# Tuning a nanobody against a Sphingomonas hemerythrin-like protein

Target, a hemerythrin-like domain-containing protein: MTPSTCLTRLDEHQATILGILQRGERLLKAPERDAPALARARWELARALLAYQGFKHRELFDPVAASGCPRRAPVARRLKGECEAVGESFRAYVAKWSAVSVLDCWAEYQPAALRLIAQVRDHLARERRETAALLTA

Starting nanobody: QVQLVESGGGLVQAGGTLKLSCAASGSTGDFLMMAWYRQAPGKQRELVASILLNVWIYYADSVKGRFTISKDNAENTLYLRMNSLKPEDTAVYYCKAVVEDDDDFDDYWGQGTQVTVSS

Predicted starting complex, target first:
């Protein structure tokens, strides 16, 4: 896969994720507490994050880490570790909020959900910058 | 509708091993999540391990490295292999499934299986 094609596919994955996060944020800030729509957004996010993680590991991090390049391989391994950490944080989040009615715990749930959205947005932005640098250098 | 039946609980000495099973049956959509929870006497029910979208596995910190969750898709059965059991693992263990059916999400719980770890 060429660097240009890789970045285009990365941008497509991130656009999908960012759209889900934007919808989730709107639902969280609405006066109506639409728990079914929030659950749907959460599972859509899970699917999109899983697909994006698979893409990054297969097409970017693993090939670069295996390349033996002394400058690039350590960066790819670090980015892969950060990707795995975000995935673990997300799985813990889903495990917790799938066990309870979010309407019964809204005062705890709403800030936790907004923090997760912010965390994923920050991760995507940093990862996009570092991946672009990795592929163009 | 989905039915979950747990089995494999029992009495075991500390350091021992047990394997729990949760057989899922009935008409359903895709399983978004299958998980093991436990509840000790006088305590709140807590998540032990889960599988999301058949690929993402999560473990509670208290069981990492000792417990292994797995699923046999052909038998539609969720497993929990518990090694190095401690008295603190004594609890009723429950299987949970989350199913997507059209535009709705349904939670199903098993009736539980008792695990008792003697010192």
């Amino acid at each position: 896969m060429t660097p240009s094609t890789c970045l285009t596919r990365l941008d497509e994955h991130q656009a999908t994720i960012l759209g889900i996060l934007q919808r989730g944020e709107r639902l969280l800030k609405a006066p109506e507490r639409d728990a079914p729509a929030l659950a749907r957004a959460r599972w859509e996010l899970a699917r999109a994050l899983l697909a994006y993680q698979g893409f990054k590991h297969r097409e970017l991090f693993d090939p670069v880490a295996a390349s033996g390049c002394p400058r690039r391989a350590p960066v790819a391994r670090r980015l892969k570790g950060e990707c795995e950490a975000v995935g673990e944080s997300f799985r813990a989040y889903v495990a917790k909020w799938s066990a309870v009615s979010v309407l019964d715990c809204w005062a705890e749930y709403q800030p936790a959900a907004l923090r997760l959205i912010a965390q994923v947005r920050d991760h995507l932005a940093r990862e996009r910058r570092e991946t672009a640098a990795l592929l163009t250098a | 509708q989905v039915q979950l039946v747990e089995s494999g609980g029992g009495l075991v000495q500390a350091g021992g091993t047990l394997k729990l099973s949760c057989a899922a049956s009935g008409s359903t959509g895709d399983f978004l999540m299958m998980a093991w929870y436990r509840q000790a006497p006088g305590k709140q029910r807590e998540l032990v391990a889960s599988i999301l979208l058949n690929v993402w596995i999560y473990y509670a910190d208290s069981v990492k490295g000792r417990f292994t969750i797995s699923k046999d898709n052909a038998e539609n059965t969720l497993y929990l292999r518990m090694n190095s059991l401690k008295p603190e693992d004594t609890a009723v263990y429950y299987c949970k499934a989350v199913v997507e059916d059209d535009d709705d999400f349904d939670d199903y719980w098993g009736q539980g299986t008792q695990v008792t770890v003697s010192s």

The site is helical, with target W43, L50, F90 and V94 offering hydrophobic surface and R40, R47 and R91 supplying positive charge. Numbering runs sequentially along each chain, with no antibody scheme. All structures and binding outcomes here are computed, with no measurements behind them.

Substitutions are always in the nanobody, and each round is compared with the parent, the best design so far.

## Round 1: M33Q, Y58E, F105A

Think of this trio as a predicted downgrade to binding. In the parent, M33 and F105 rest against target W43, while Y58 covers target R91, A92 and A95. The variant has no reliable pose to inspect, but stripping away so much hydrophobic surface is a plausible cause. The starting design stays.

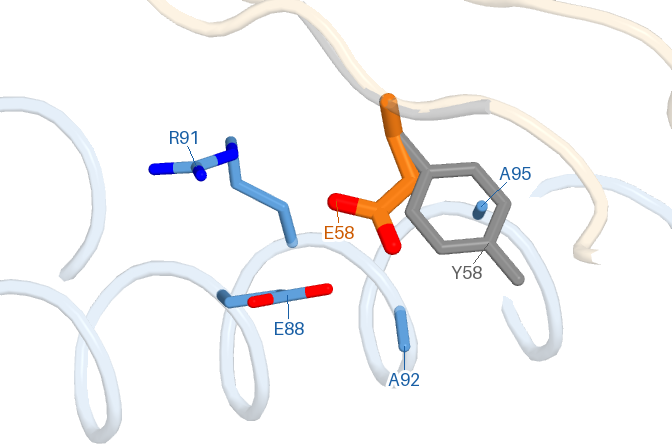
Y58E near target E88, R91, A92 and A95, with the variant overlaid on the parent's pose (old side chain gray, new orange, target blue). Throughout, dashed lines are the polar contacts of just the one model drawn; some don't hold up in repeat predictions, and the text doesn't count them.

## Round 2: L52P, V98A, D103E

Predicted binding trails the parent's. L52 and V98 both lie against target W43, with L52 also reaching V94, whereas proline and alanine only graze the tryptophan. E103 merely brushes target R40. The smaller side chains probably leave W43 poorly covered, and none of the three is kept.

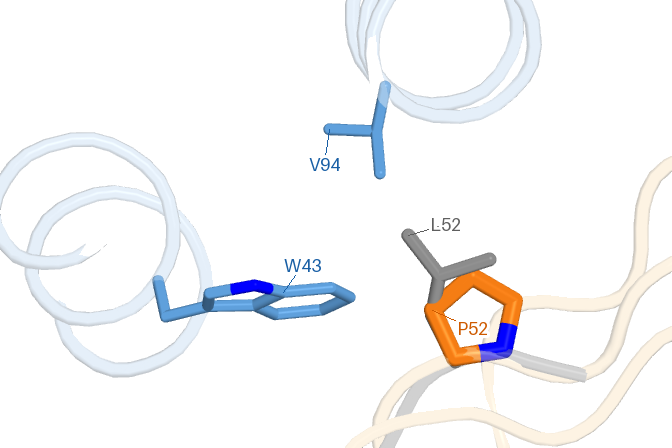
L52P beside target W43 and V94.

## Round 3: T28D, M33F, D107E

The predicted change in binding is a large increase. In CDR1, methionine 33 meets only target W43, while phenylalanine spans W43, V94 and S98. Position 28 makes no lasting contact either way, and 107 remains peripheral. Binder L52 shifts from target V94 to A46.

A broad ring filling the space between target side chains is the likeliest explanation, though F33 is not tested alone. All three carry forward.

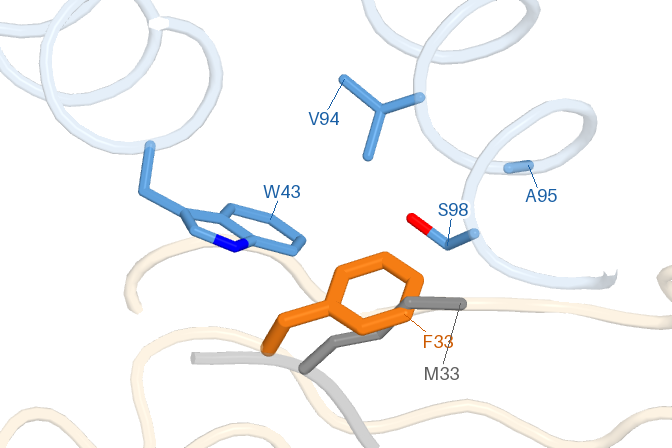
M33F among target W43, V94, A95 and S98.

## Round 4: Y58L

This substitution is predicted to be favorable. The CDR2 tyrosine spreads over target E88, R91, A92 and A95; leucine keeps just R91 and A92, while binder K96 settles against target S98. A compact aliphatic group may fit this helix face better, though the smaller footprint does not itself explain the gain. L58 joins the parent.

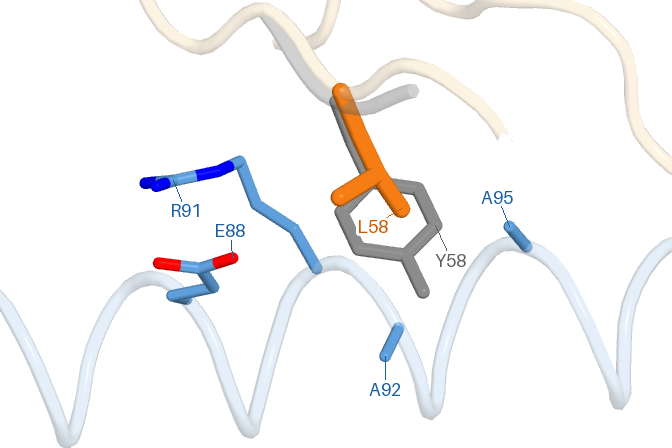
Y58L beside target E88, R91, A92 and A95.

## Round 5: L32Y, F33M, L58M

The model gives sharply impaired binding. Y32 keeps leucine's contact with target W43, adds R47 and hydrogen-bonds to the backbone of both. M58 touches the same residues as L58. However, M33 gives up target V94 and S98, and binder L52 loses target F90. Losing the ring at 33 may outweigh the new hydrogen bonds. The parent stands.

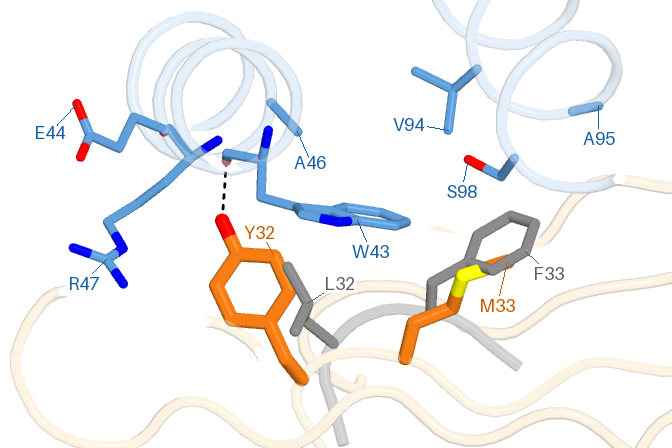
L32Y and F33M with target W43, R47, V94 and S98.

## Round 6: V55T

This does essentially nothing to predicted binding. Threonine is shaped much like valine and leans on target L50 just as valine does, while binder W56 picks up target G87. The position seems to tolerate a hydroxyl, but the parent keeps V55.

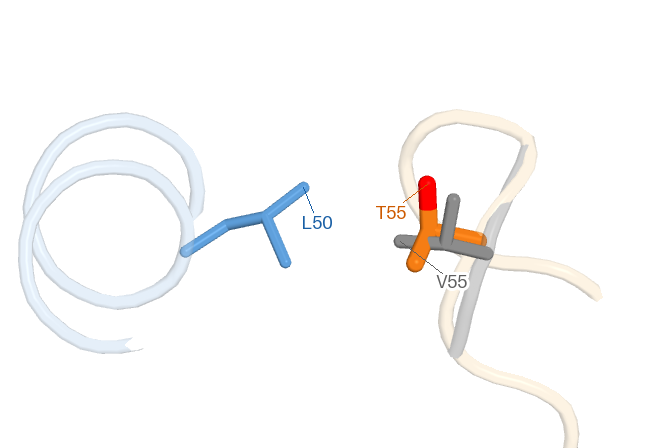
V55T next to target L50.

## Round 7: F33Q, L53K, E100D

Expect a major downgrade to binding. Q33 retains only target W43. K53 keeps target L50 but lets go of A46 and R47, and binder L52 loses W43, A46 and F90. D100 preserves the salt bridge to target R47, and binder D103 adds another. The extra charge pairing apparently cannot replace the hydrophobic packing, so the set is dropped.

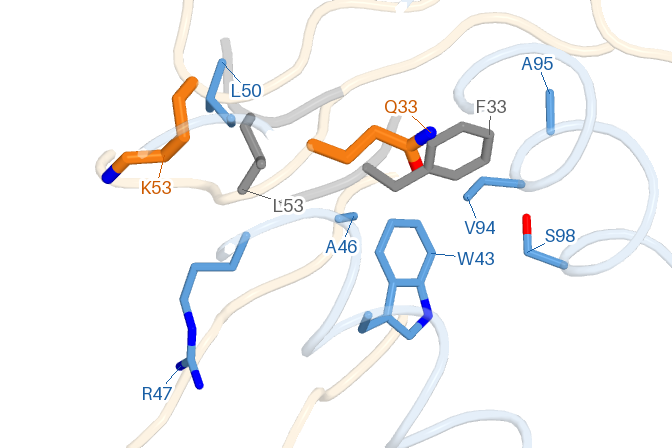
F33Q and L53K near target W43, A46, R47, L50 and V94.

## Round 8: I57V, D104L, E107L

Modelled binding falls short of the parent's. V57 turns a glancing contact with target R91 into a backbone hydrogen bond, while L104 loses aspartate's faint contact with target R40. L107 leaves the edge of target R42 and W43 for A99, which binder Y37 no longer touches. Removing CDR3 acids near arginines may hurt, but the contacts single out no cause. The parent is unchanged.

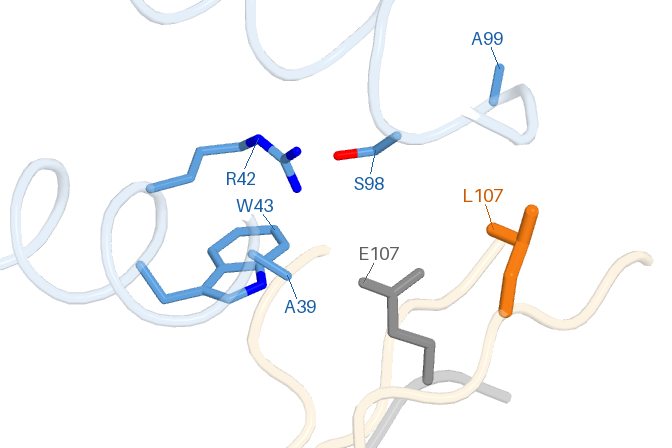
E107L with target R42, W43, S98 and A99.

## Round 9: F33R, L52F, F105Y

The computed change is a steep decrease in binding. In the parent, all three positions press on target W43. The variant yields no trustworthy pose, so I can only infer that added charge and bulk disrupt this hydrophobic cluster. Nothing carries forward.

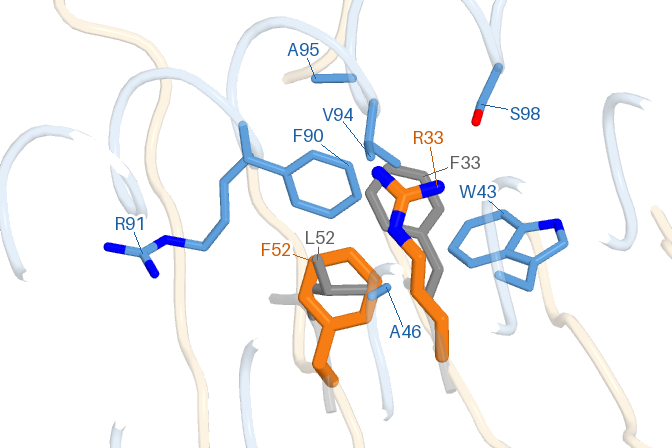
L52F and F33R around target W43, A46, F90 and V94.

## Round 10: F33Y, I57F, E107L

This combination is predicted to be strongly unfavorable. It adds a hydroxyl to the ring lying among target W43, V94 and S98, enlarges a residue skimming target R91, and removes a peripheral acid. With no dependable pose, the blame cannot be divided, and the parent remains.

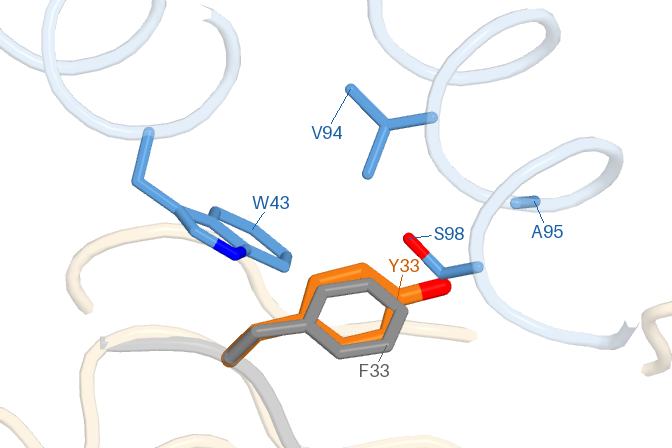
F33Y by target W43, V94, A95 and S98.

## Round 11: L53G, N54D, D103G

The model gives improved binding. Glycine 53 surrenders leucine's packing on target A46, R47 and L50, but neighboring binder L52 now reaches L50 while leaving W43. Position 54 still has no steady partner. G103 replaces a marginal contact with a backbone hydrogen bond to target R40, and binder Y37 gains a hydrogen bond to target S98.

Glycine's flexibility may let CDR2 and CDR3 seat better, though individual contributions are unresolved. This becomes the parent.

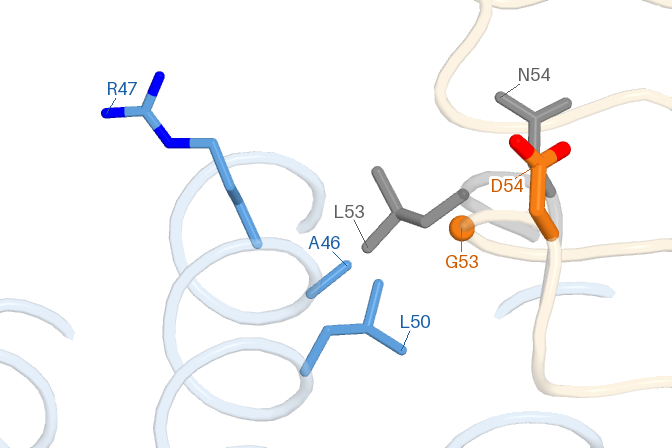
L53G and N54D near target A46, R47 and L50.

## Round 12: K96V

This single substitution greatly reduces predicted binding. Lysine, at the base of CDR3, hydrogen-bonds to the backbone of target S98; valine is short, has no side-chain donor and makes no stable contact. Binder Y37 also loses its bond to S98, and E107 its hold on target W43. K96 seems to anchor a wider polar network, and it stays.

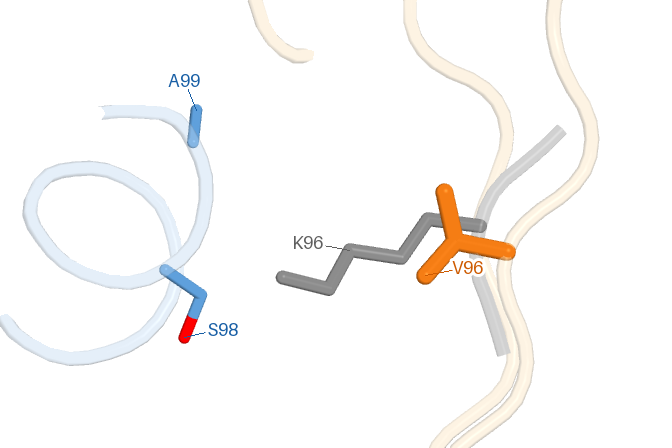
K96V beside target S98 and A99.

## Round 13: L52F

Think of this one as a computed step down in binding. Leucine nestles among target A46, L50 and F90, whereas phenylalanine lies against R91 and V94. Binder F33 loses target V94, and W56 loses L49 and G87. The ring probably fits leucine's niche poorly and disturbs its neighbors, so L52 is retained.

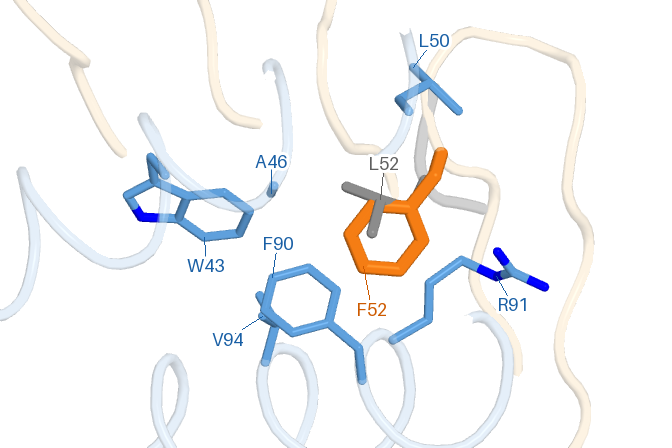
L52F among target A46, L50, F90, R91 and V94.

## Round 14: L52M, D104E, F105T

Predicted binding comes in below the parent's. M52 keeps leucine's partners and adds target V94. E104 loses aspartate's salt bridge to target R40 despite having the same charge, and T105 holds W43 but not E44. Binder I57 also loses its backbone bond to target R91. These losses may outweigh anything methionine adds, and the set is discarded.

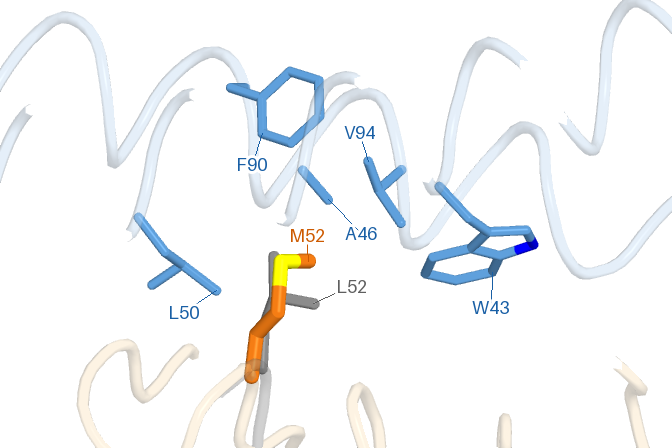
L52M with target A46, L50, F90 and V94.

## Round 15: E100H

The predicted change in binding is negligible. Glutamate's salt bridge to target R47 gives way to a histidine that hydrogen-bonds to and rests against the same arginine. Binder L32 and F105 also reach R47. These contacts may compensate, suggesting that negative charge is optional here. The parent keeps E100.

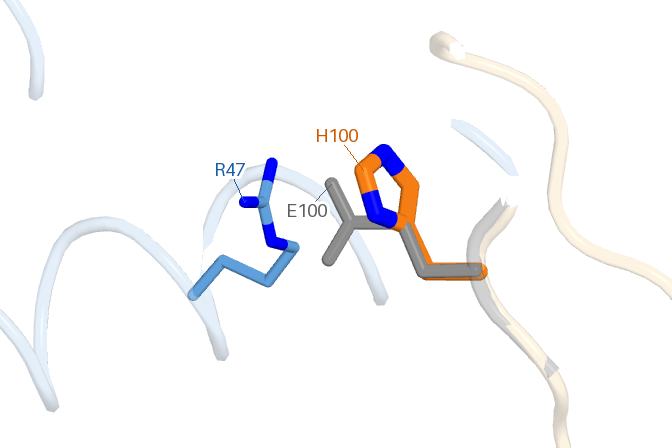
E100H next to target R47.

## Round 16: L32R, W56Y, G103S

The prediction for this set is heavily unfavorable. R32 leaves target W43 and only grazes R47, a like charge. Y56 hydrogen-bonds to target Q53 but loses tryptophan's reach to L49, G87 and F90. S103 lacks glycine's backbone bond to target R40. Any of these could contribute, and none is kept.

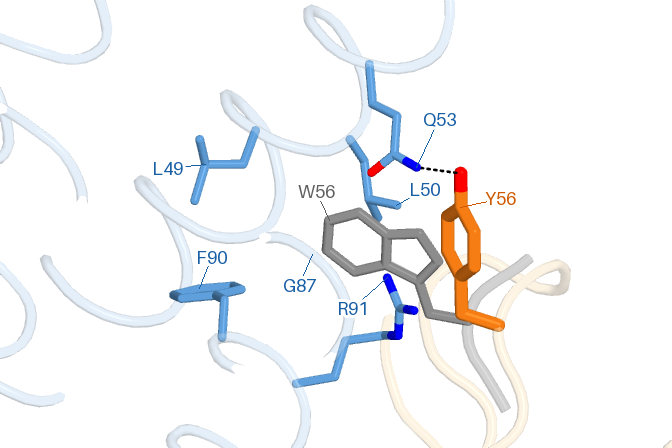
W56Y among target L49, L50, Q53, G87, F90 and R91.

## What the target wants

The best design comes from round 11 and carries T28D, M33F, L53G, N54D, Y58L, D103G and D107E. It has a confidently modelled interface and is predicted to bind far better than the start.

Final nanobody: QVQLVESGGGLVQAGGTLKLSCAASGSDGDFLFMAWYRQAPGKQRELVASILGDVWILYADSVKGRFTISKDNAENTLYLRMNSLKPEDTAVYYCKAVVEDDGDFDEYWGQGTQVTVSS

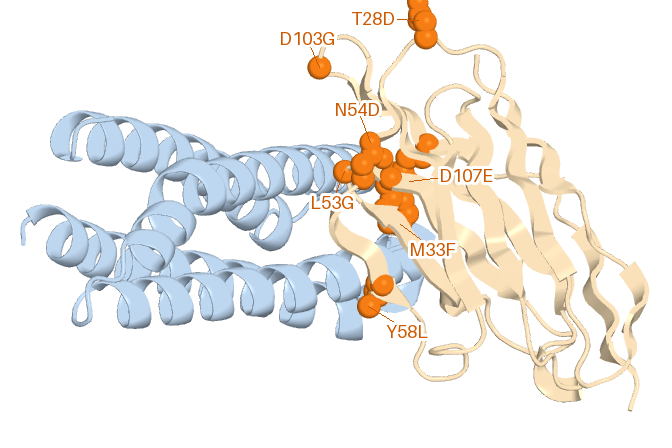
The final complex, with the target pale blue, the binder pale orange and side chains that differ from the start as orange spheres.

The predictions favor a closely fitted hydrophobic center. Binder F33 bridges target W43 and V94, with L32, V98 and F105 also covering W43. Binder L52 fits among target A46, L50 and F90, W56 spreads from L49 to R91, and L58 beats tyrosine over R91 and A92. Only the preferences at 52 and 58 rest on single substitutions; the others are inferred from combinations and contacts.

Around that center, the predictions favor a long hydrogen-bond donor at binder 96, where lysine reaches the backbone of target S98. Aspartate 104 pairs with target R40, and glycines at 53 and 103 come with the best design. There is some latitude at 55, which accepts threonine, and at 100, which accepts histidine.

They argue against valine at 96 and phenylalanine at 52. More tentatively, avoid replacing F33, shrinking W56, or putting small or charged residues in place of the hydrophobic ones around target W43, even when new polar contacts appear elsewhere.